The target was ribosomal protein S18-alanine N-acetyltransferase, and the sequence used may represent a single domain of it.

Target sequence: MALNNVNLGYTREFTKRDLNQVMEIAESSFSEYYSNGLIMDLHKSWPQAFRVYVFGDRIIGFIVGSKVNSEEARVLLLAVDENYRGMGIGRLLLDEFLQLCLRENIISVRLEVRTDNDRAISFYKKLGFVITARMKAYYSDSSDAFTMWKVI

The site lay mainly on the target's β-strands and comprised E72, S108, V130, I131, T132, W149 and V151, together with the loop residues E71, I107 and G128. The binder was a 69-residue minibinder.

Starting sequence: EKEYEKHGIKARVVRLLANMYGAGEVVDAKYDEKTKKLYLYFEDGSEITLKLNSNKQITEIEFKPADER

A model of the two together, with the target as the first chain:
Amino acid sequence: MALNNVNLGYTREFTKRDLNQVMEIAESSFSEYYSNGLIMDLHKSWPQAFRVYVFGDRIIGFIVGSKVNSEEARVLLLAVDENYRGMGIGRLLLDEFLQLCLRENIISVRLEVRTDNDRAISFYKKLGFVITARMKAYYSDSSDAFTMWKVI
Amino acid sequence: EKEYEKHGIKARVVRLLANMYGAGEVVDAKYDEKTKKLYLYFEDGSEITLKLNSNKQITEIEFKPADER
Repeated sequence: MALNNVNLGYTREFTKRDLNQVMEIAESSFSEYYSNGLIMDLHKSWPQAFRVYVFGDRIIGFIVGSKVNSEEARVLLLAVDENYRGMGIGRLLLDEFLQLCLRENIISVRLEVRTDNDRAISFYKKLGFVITARMKAYYSDSSDAFTMWKVI
Repeated sequence: EKEYEKHGIKARVVRLLANMYGAGEVVDAKYDEKTKKLYLYFEDGSEITLKLNSNKQITEIEFKPADER
């Protein structure tokens, strides 16, 4: 365990050949439904912000971002295969997204997370995100979200 | 130098927070050393409170809207 590290894999931009594996991780990670078409449209809108973590032939995690405007970006999706959680993969993907944002002169990043997802909330807080609002009945099952935000 | 700048909060960040909550122009700021909270007061009467850690990073935000009259 102590000898395992994230350097055994690498990150790169998403390509359409990754779609089925990304969809599998998304289905197991989120309660919301994301169609193949939506995922491909998100890639098309900002390709550099759609990244995957690869180990061997497998996609282990991914991140999808979008621009809100010239100064603000949003993490839309961030997920890691449940069998690989706790290995720093999510942090690596998010850090790379934040560096892209810095290079594009974005000054803040926001996201939404389920209010009962304590693990995700703790993860984002450790990376400097703060809760800025609670959105009632945000998800399709009427559950609430926190909006979280970070100045970069 | 404005009070919030003494505590590592740039004017640009105050503007972003004000826009986030629709709060308008900041008119005053006060810092409480015991609670590590920076209070921002806006001309519409609303308030934003920022909790700061020892590295001057924001760890909590609270928005208090202006009273309705």

All structures and binding effects described here were predicted by computation, and none was measured. In the starting model, helix 2 of the binder met the target through R12, L16, L17, M20 and Y21, joined by I58 in a loop and I61 in strand 4. Each mutant was made from, and compared with, the best design up to that point, termed the reference.

The L17R edit replaced a helix 2 leucine that rested against target W149. For this mutant, the predicted binding affinity declined. The binder could not be placed reliably on the target, so no new contacts could be assigned. A charged side chain was probably a poor substitute for leucine against the largely nonpolar tryptophan ring.

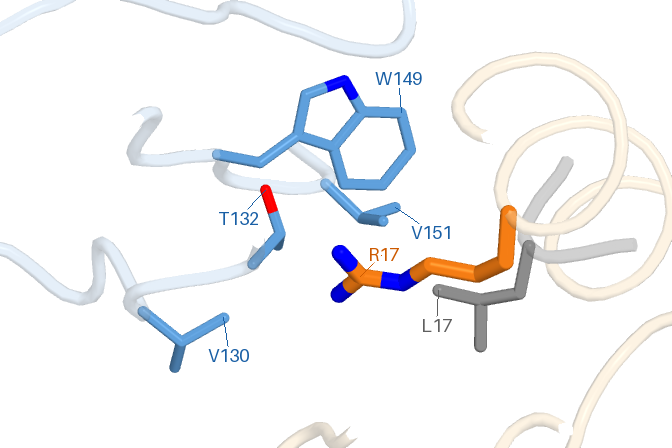
Binder edit L17R, with the old side chain in gray, the new one in orange, and target V130, T132, W149 and V151 in blue. The close-ups each come from a single predicted structure, whose polar contacts are dashed; the description keeps to bonds found in a majority of the models.

L16I altered the neighboring leucine, which touched target I107 and W149. Predicted affinity went up, and the mutant became the reference. Isoleucine kept the same partners, while binder I58 gained a contact with target W149. Moving the branch point closer to the backbone, with no change in size, may have let the binder settle more closely around the tryptophan.

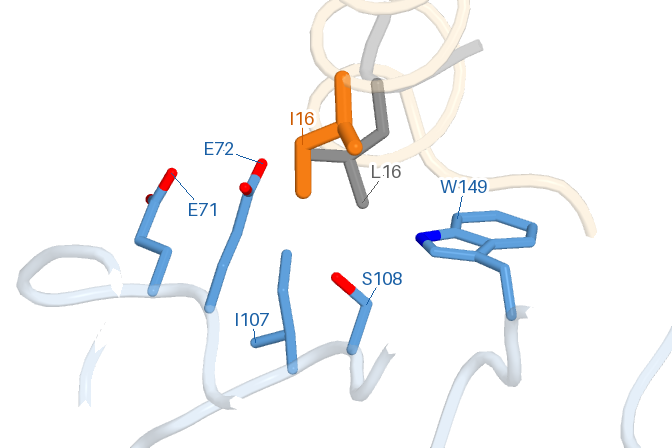
L16I shown with target E71, E72, I107, S108 and W149.

K2E reversed the charge of a loop residue near the binder's N-terminus that had no persistent contact with the target. With this edit, the modelled complex seemed about as tightly bound, and the reference was retained. Glutamate also found no regular partner, which likely explained the indifference to charge.

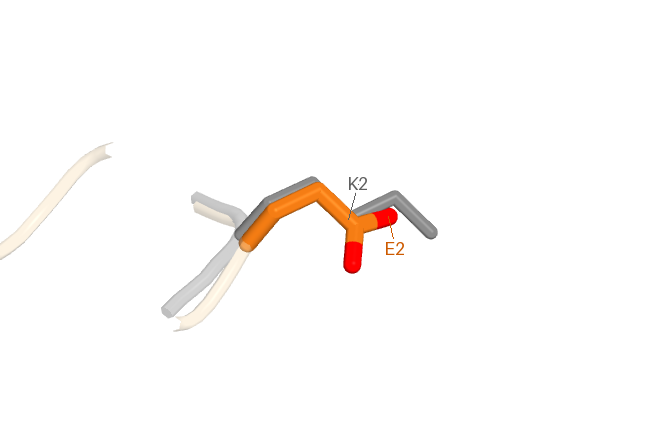
K2E, with no target residue near enough to be drawn.

E60M changed a strand 4 glutamate that only grazed target V130. Computed binding rose, and E60M was carried forward alongside L16I. Methionine likewise only brushed V130, so the contacts did not explain the gain. One possibility was that a neutral side chain was easier to accommodate than a carboxylate beside a nonpolar patch.

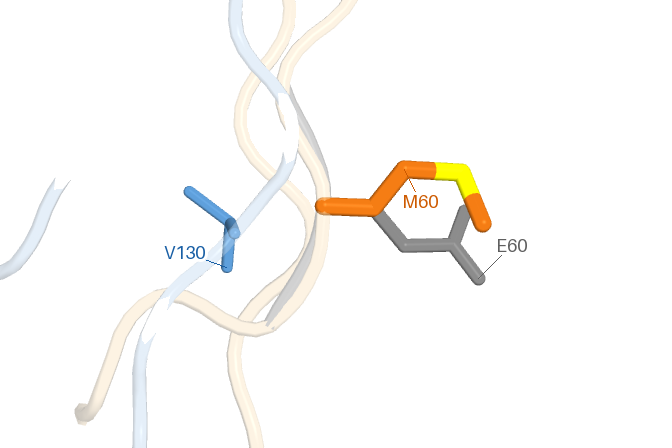
E60M shown with target V130.

I16F put an aromatic ring in place of the helix 2 isoleucine, which in the reference lay against target E72, I107 and W149. For this mutant, the predicted affinity declined sharply. No dependable bound arrangement emerged. Because phenylalanine is also hydrophobic, its greater bulk and flat, rigid shape were the likely difficulty.

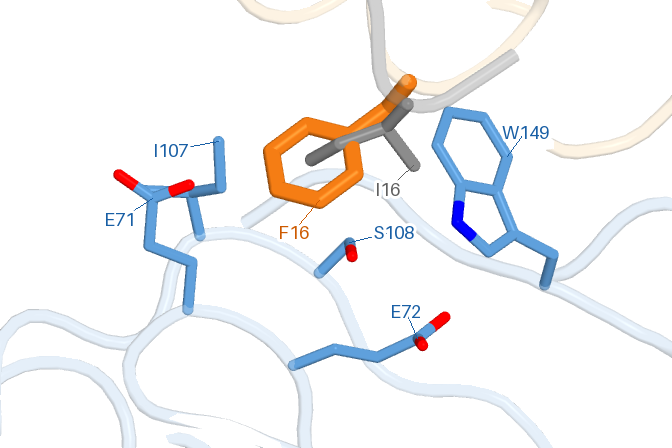
I16F shown with target E71, E72, I107, S108 and W149.

L17W enlarged the binder leucine that contacted target W149. Predicted affinity went down by a wide margin, and the binder's position on the target became uncertain. Although tryptophan rings can pack favorably together, the space between helix 2 and the target strands was probably too small for another indole.

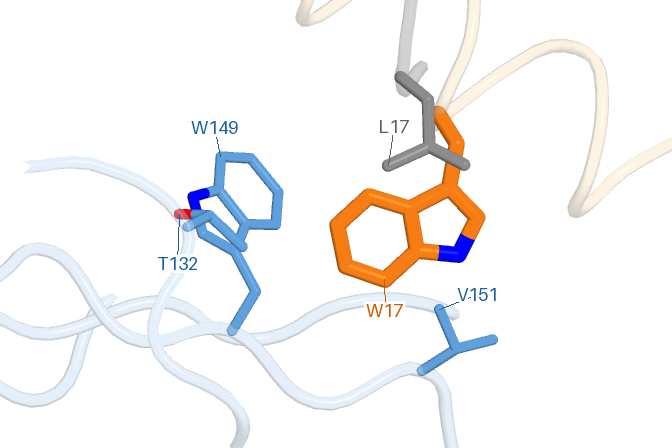
L17W shown with target T132, W149 and V151.

R15L replaced a helix 2 arginine that, in the current reference, formed a salt bridge with target E71. With R15L, the modelled complex seemed more loosely bound. Leucine made no lasting contact with the target. The loss could have reflected either the missing salt bridge itself or the removal of positive charge near an acidic part of the site.

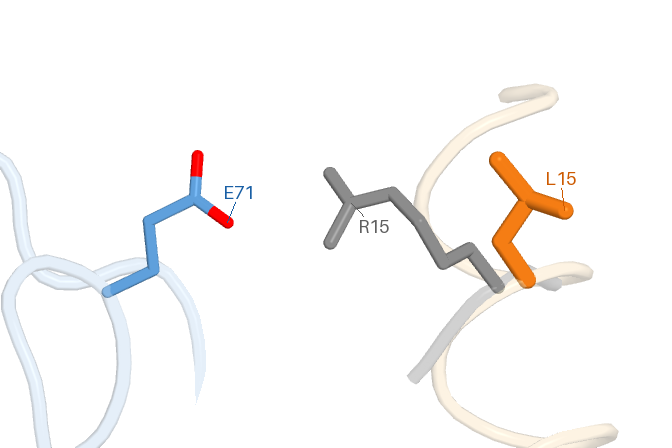
R15L shown with target E71.

Y21R changed the helix 2 tyrosine that lay against target T132 and hydrogen-bonded to its backbone. Computed binding dropped steeply. Arginine preserved a backbone hydrogen bond but lost the packing, and a new contact between binder F63 and target T132 did not compensate. This suggested that the hydrogen bond alone was insufficient and that the aromatic ring supplied much of the tyrosine's contribution.

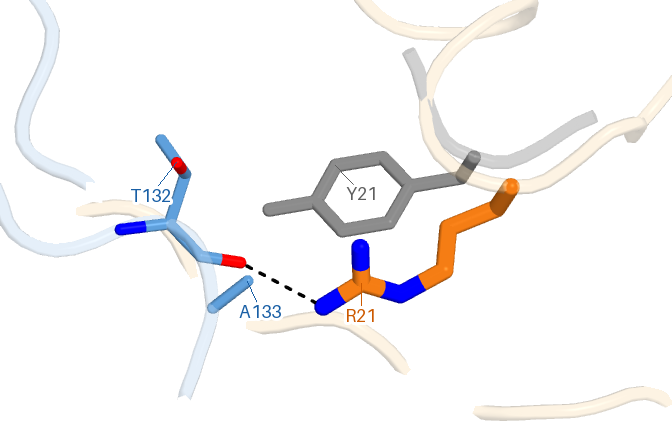
Y21R shown with target T132 and A133.

R12H replaced the helix 2 arginine that formed a salt bridge with target E71 and leaned on target I107. For this mutant, the predicted binding affinity declined. Histidine still touched I107, but the salt bridge was gone. Being shorter and mostly uncharged at neutral pH, it presumably could not pair with the glutamate as arginine had.

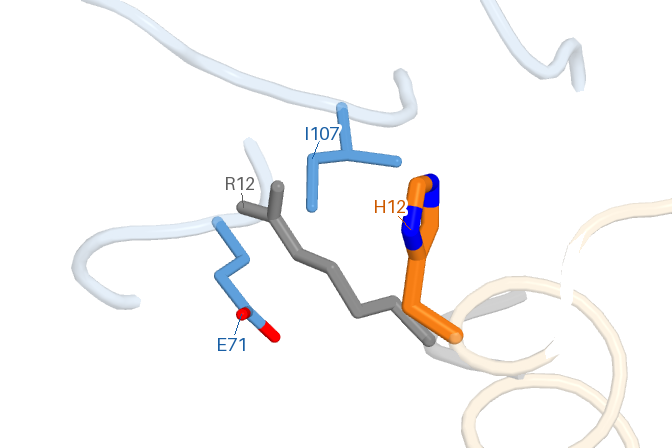
R12H shown with target E71 and I107.

R15K exchanged the other binder arginine paired with target E71 for lysine. Predicted affinity stayed about the same, and the reference kept its arginine. Lysine made no consistent target contact, so a fixed salt bridge from this position appeared dispensable. Taken with R15L, the result pointed to a benefit from positive charge near the glutamate, or simply from a polar side chain at this position.

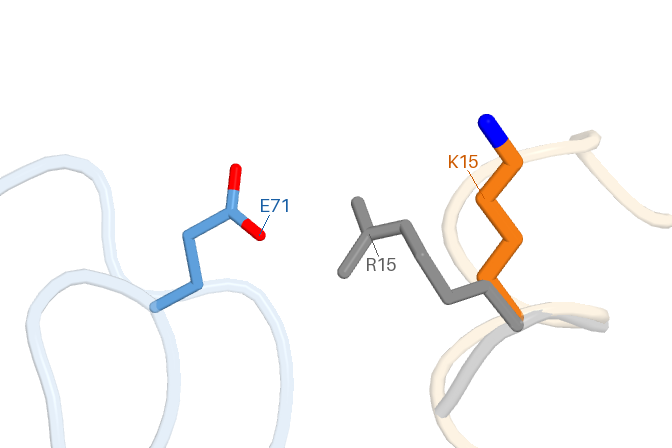
R15K shown with target E71.

E3R reversed the charge of a helix 1 glutamate that had no regular partner on the target. The modelled complex seemed about as tightly bound as before, and the edit was not kept. Arginine did not engage the target either, consistent with this end of the binder lying outside the interface.

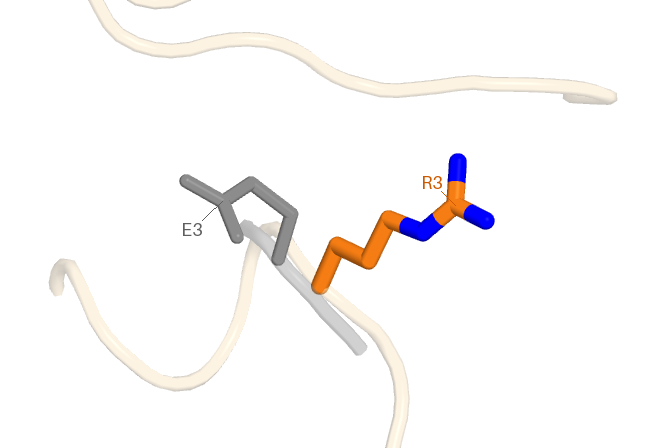
E3R, with no target residue near enough to be drawn.

L17I substituted an isomer for the binder leucine resting on target W149. Computed binding stayed roughly level, and leucine remained in the reference. Isoleucine maintained the W149 contact, suggesting that position 17 accepted either branching pattern provided that size and aliphatic character were conserved.

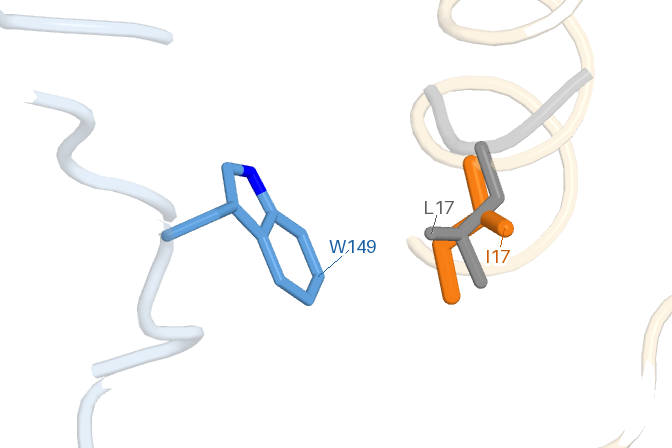
L17I shown with target W149.

I16Y introduced tyrosine where the binder's isoleucine touched target E72, I107 and W149. For this mutant, the predicted affinity declined markedly. Tyrosine hydrogen-bonded to target E71 and lay against E71 and I107, but no longer met E72 or W149. The salt bridge from binder R15 to E71 also disappeared. The larger ring apparently could not occupy the isoleucine's space, and its hydrogen bond did not make up for the lost interactions.

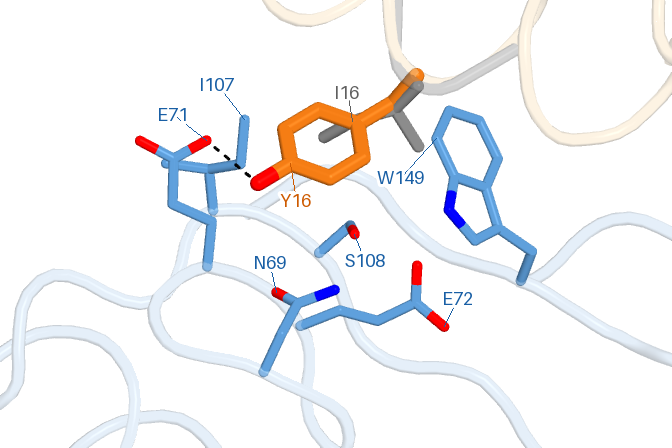
I16Y shown with target N69, E71, E72, I107, S108 and W149.

I61L altered the strand 4 isoleucine that sat against target V130 and W149. Predicted affinity went up, making L16I/E60M/I61L the reference. Leucine retained W149 and contacted target T132 in place of V130. Branching farther from the backbone may have fitted the surface between T132 and W149 better, while binder I58 continued to cover V130.

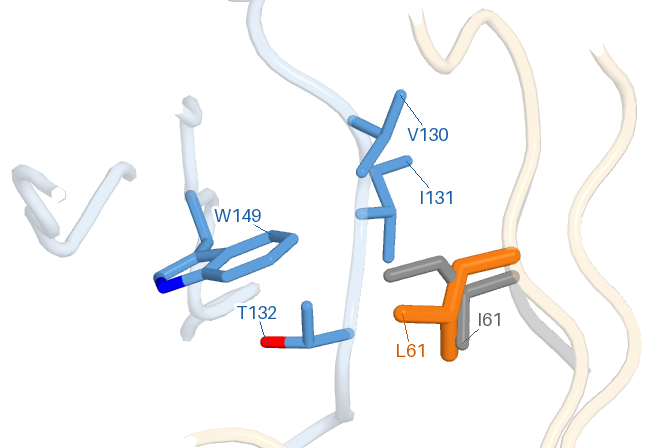
I61L shown with target V130, I131, T132 and W149.

I16Y was then made in this new reference, where binder I16 still touched target E72, I107 and W149. With the edit, the modelled complex seemed far more loosely bound. This time tyrosine hydrogen-bonded to E72 and contacted E72 and W149, but it left I107, and binder Y21 lost its packing against target T132. In neither background did tyrosine span both I107 and W149, which again suggested a mismatch of shape.

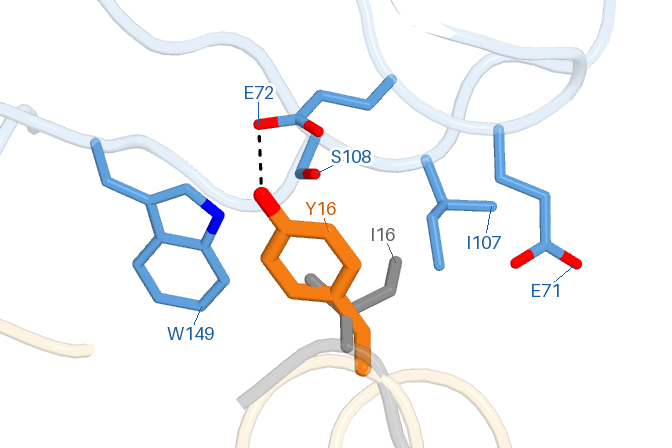
I16Y shown with target E71, E72, I107, S108 and W149.

I16A trimmed the same isoleucine, nestled among target E72, I107 and W149, to a methyl group. Computed binding dropped, though less than with the aromatic replacements. Alanine had no sustained contact with the target. Packing was also lost between binder V13 and target W149, and between binder Y21 and target T132. A side chain that filled position 16 therefore appeared to help seat the rest of helix 2.

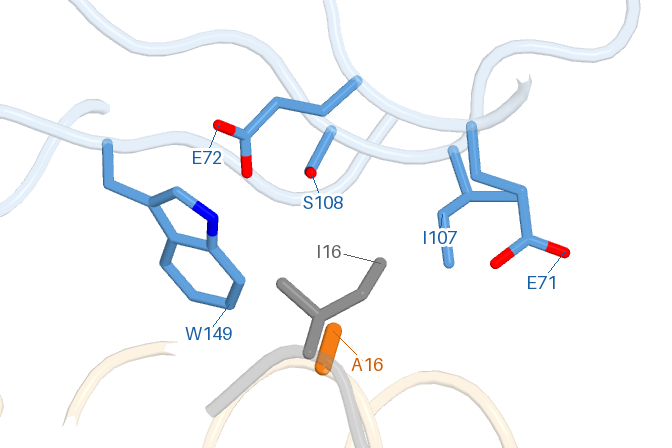
I16A shown with target E71, E72, I107, S108 and W149.

Y21E put glutamate in place of the binder tyrosine that covered target T132 and hydrogen-bonded to its backbone. For this mutant, the predicted affinity declined greatly, and the model gave no trustworthy placement of the binder. Glutamate lacks both the ring and the hydrogen-bond-donating hydroxyl of tyrosine, and its charge may also have been costly to bury.

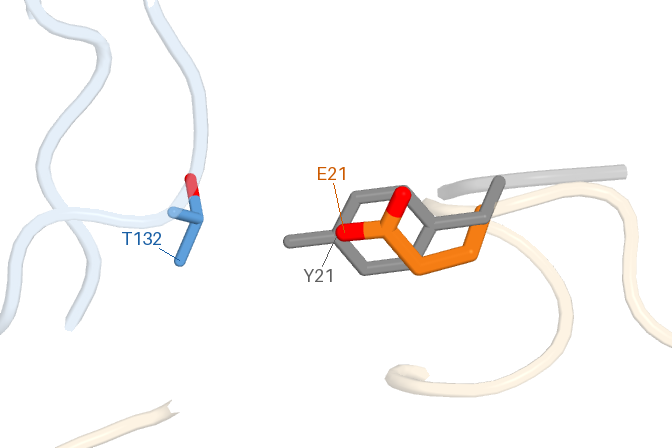
Y21E shown with target T132.

L17E introduced a negative charge at the binder leucine adjoining target W149. Predicted affinity went down substantially. The bound geometry was too uncertain for contacts to be read. Since arginine and tryptophan had also fared poorly while isoleucine was tolerated, position 17 most likely required a nonpolar side chain of moderate size.

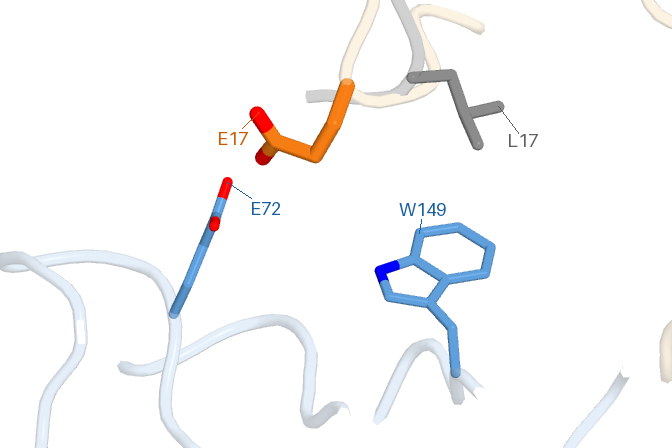
L17E, laid onto the pose of the reference, shown with target E72 and W149.

The best design overall was L16I/E60M/I61L, which was predicted to bind far better than the starting design and had a confidently modelled interface.

Final sequence: EKEYEKHGIKARVVRILANMYGAGEVVDAKYDEKTKKLYLYFEDGSEITLKLNSNKQITMLEFKPADER

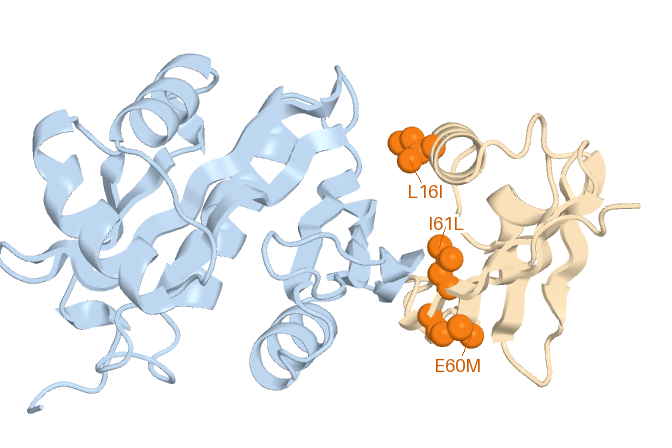
The whole final complex, with the target in pale blue, the binder in pale orange and the side chains changed by L16I/E60M/I61L as orange spheres.

Taken together, the predictions favored a binder that surrounded target W149 with closely fitted, nonaromatic hydrophobic side chains. In the final model these were V13, I16, L17 and M20 from helix 2, I58 from a loop and L61 from strand 4, with contacts extending to target I107, V130, T132 and V151. Isoleucine was preferred at binder position 16, leucine over isoleucine at 61, and either served at 17. Methionine was favored over glutamate at the peripheral position 60, for reasons that remained unclear. Binder V13, M20 and I58 were not varied, so their roles were inferred from contacts alone.

Around this core, the predictions favored tyrosine at binder position 21, which combined ring packing with a hydrogen bond to the backbone of target T132, and arginine at 12, which paired with target E71. Either arginine or lysine suited position 15, and charge reversals at 2 and 3 made little difference. The models argued against aromatic side chains at 16 or 17, alanine at 16, a charge of either sign at 17 or 21, and loss of the positive charge at 12 or 15.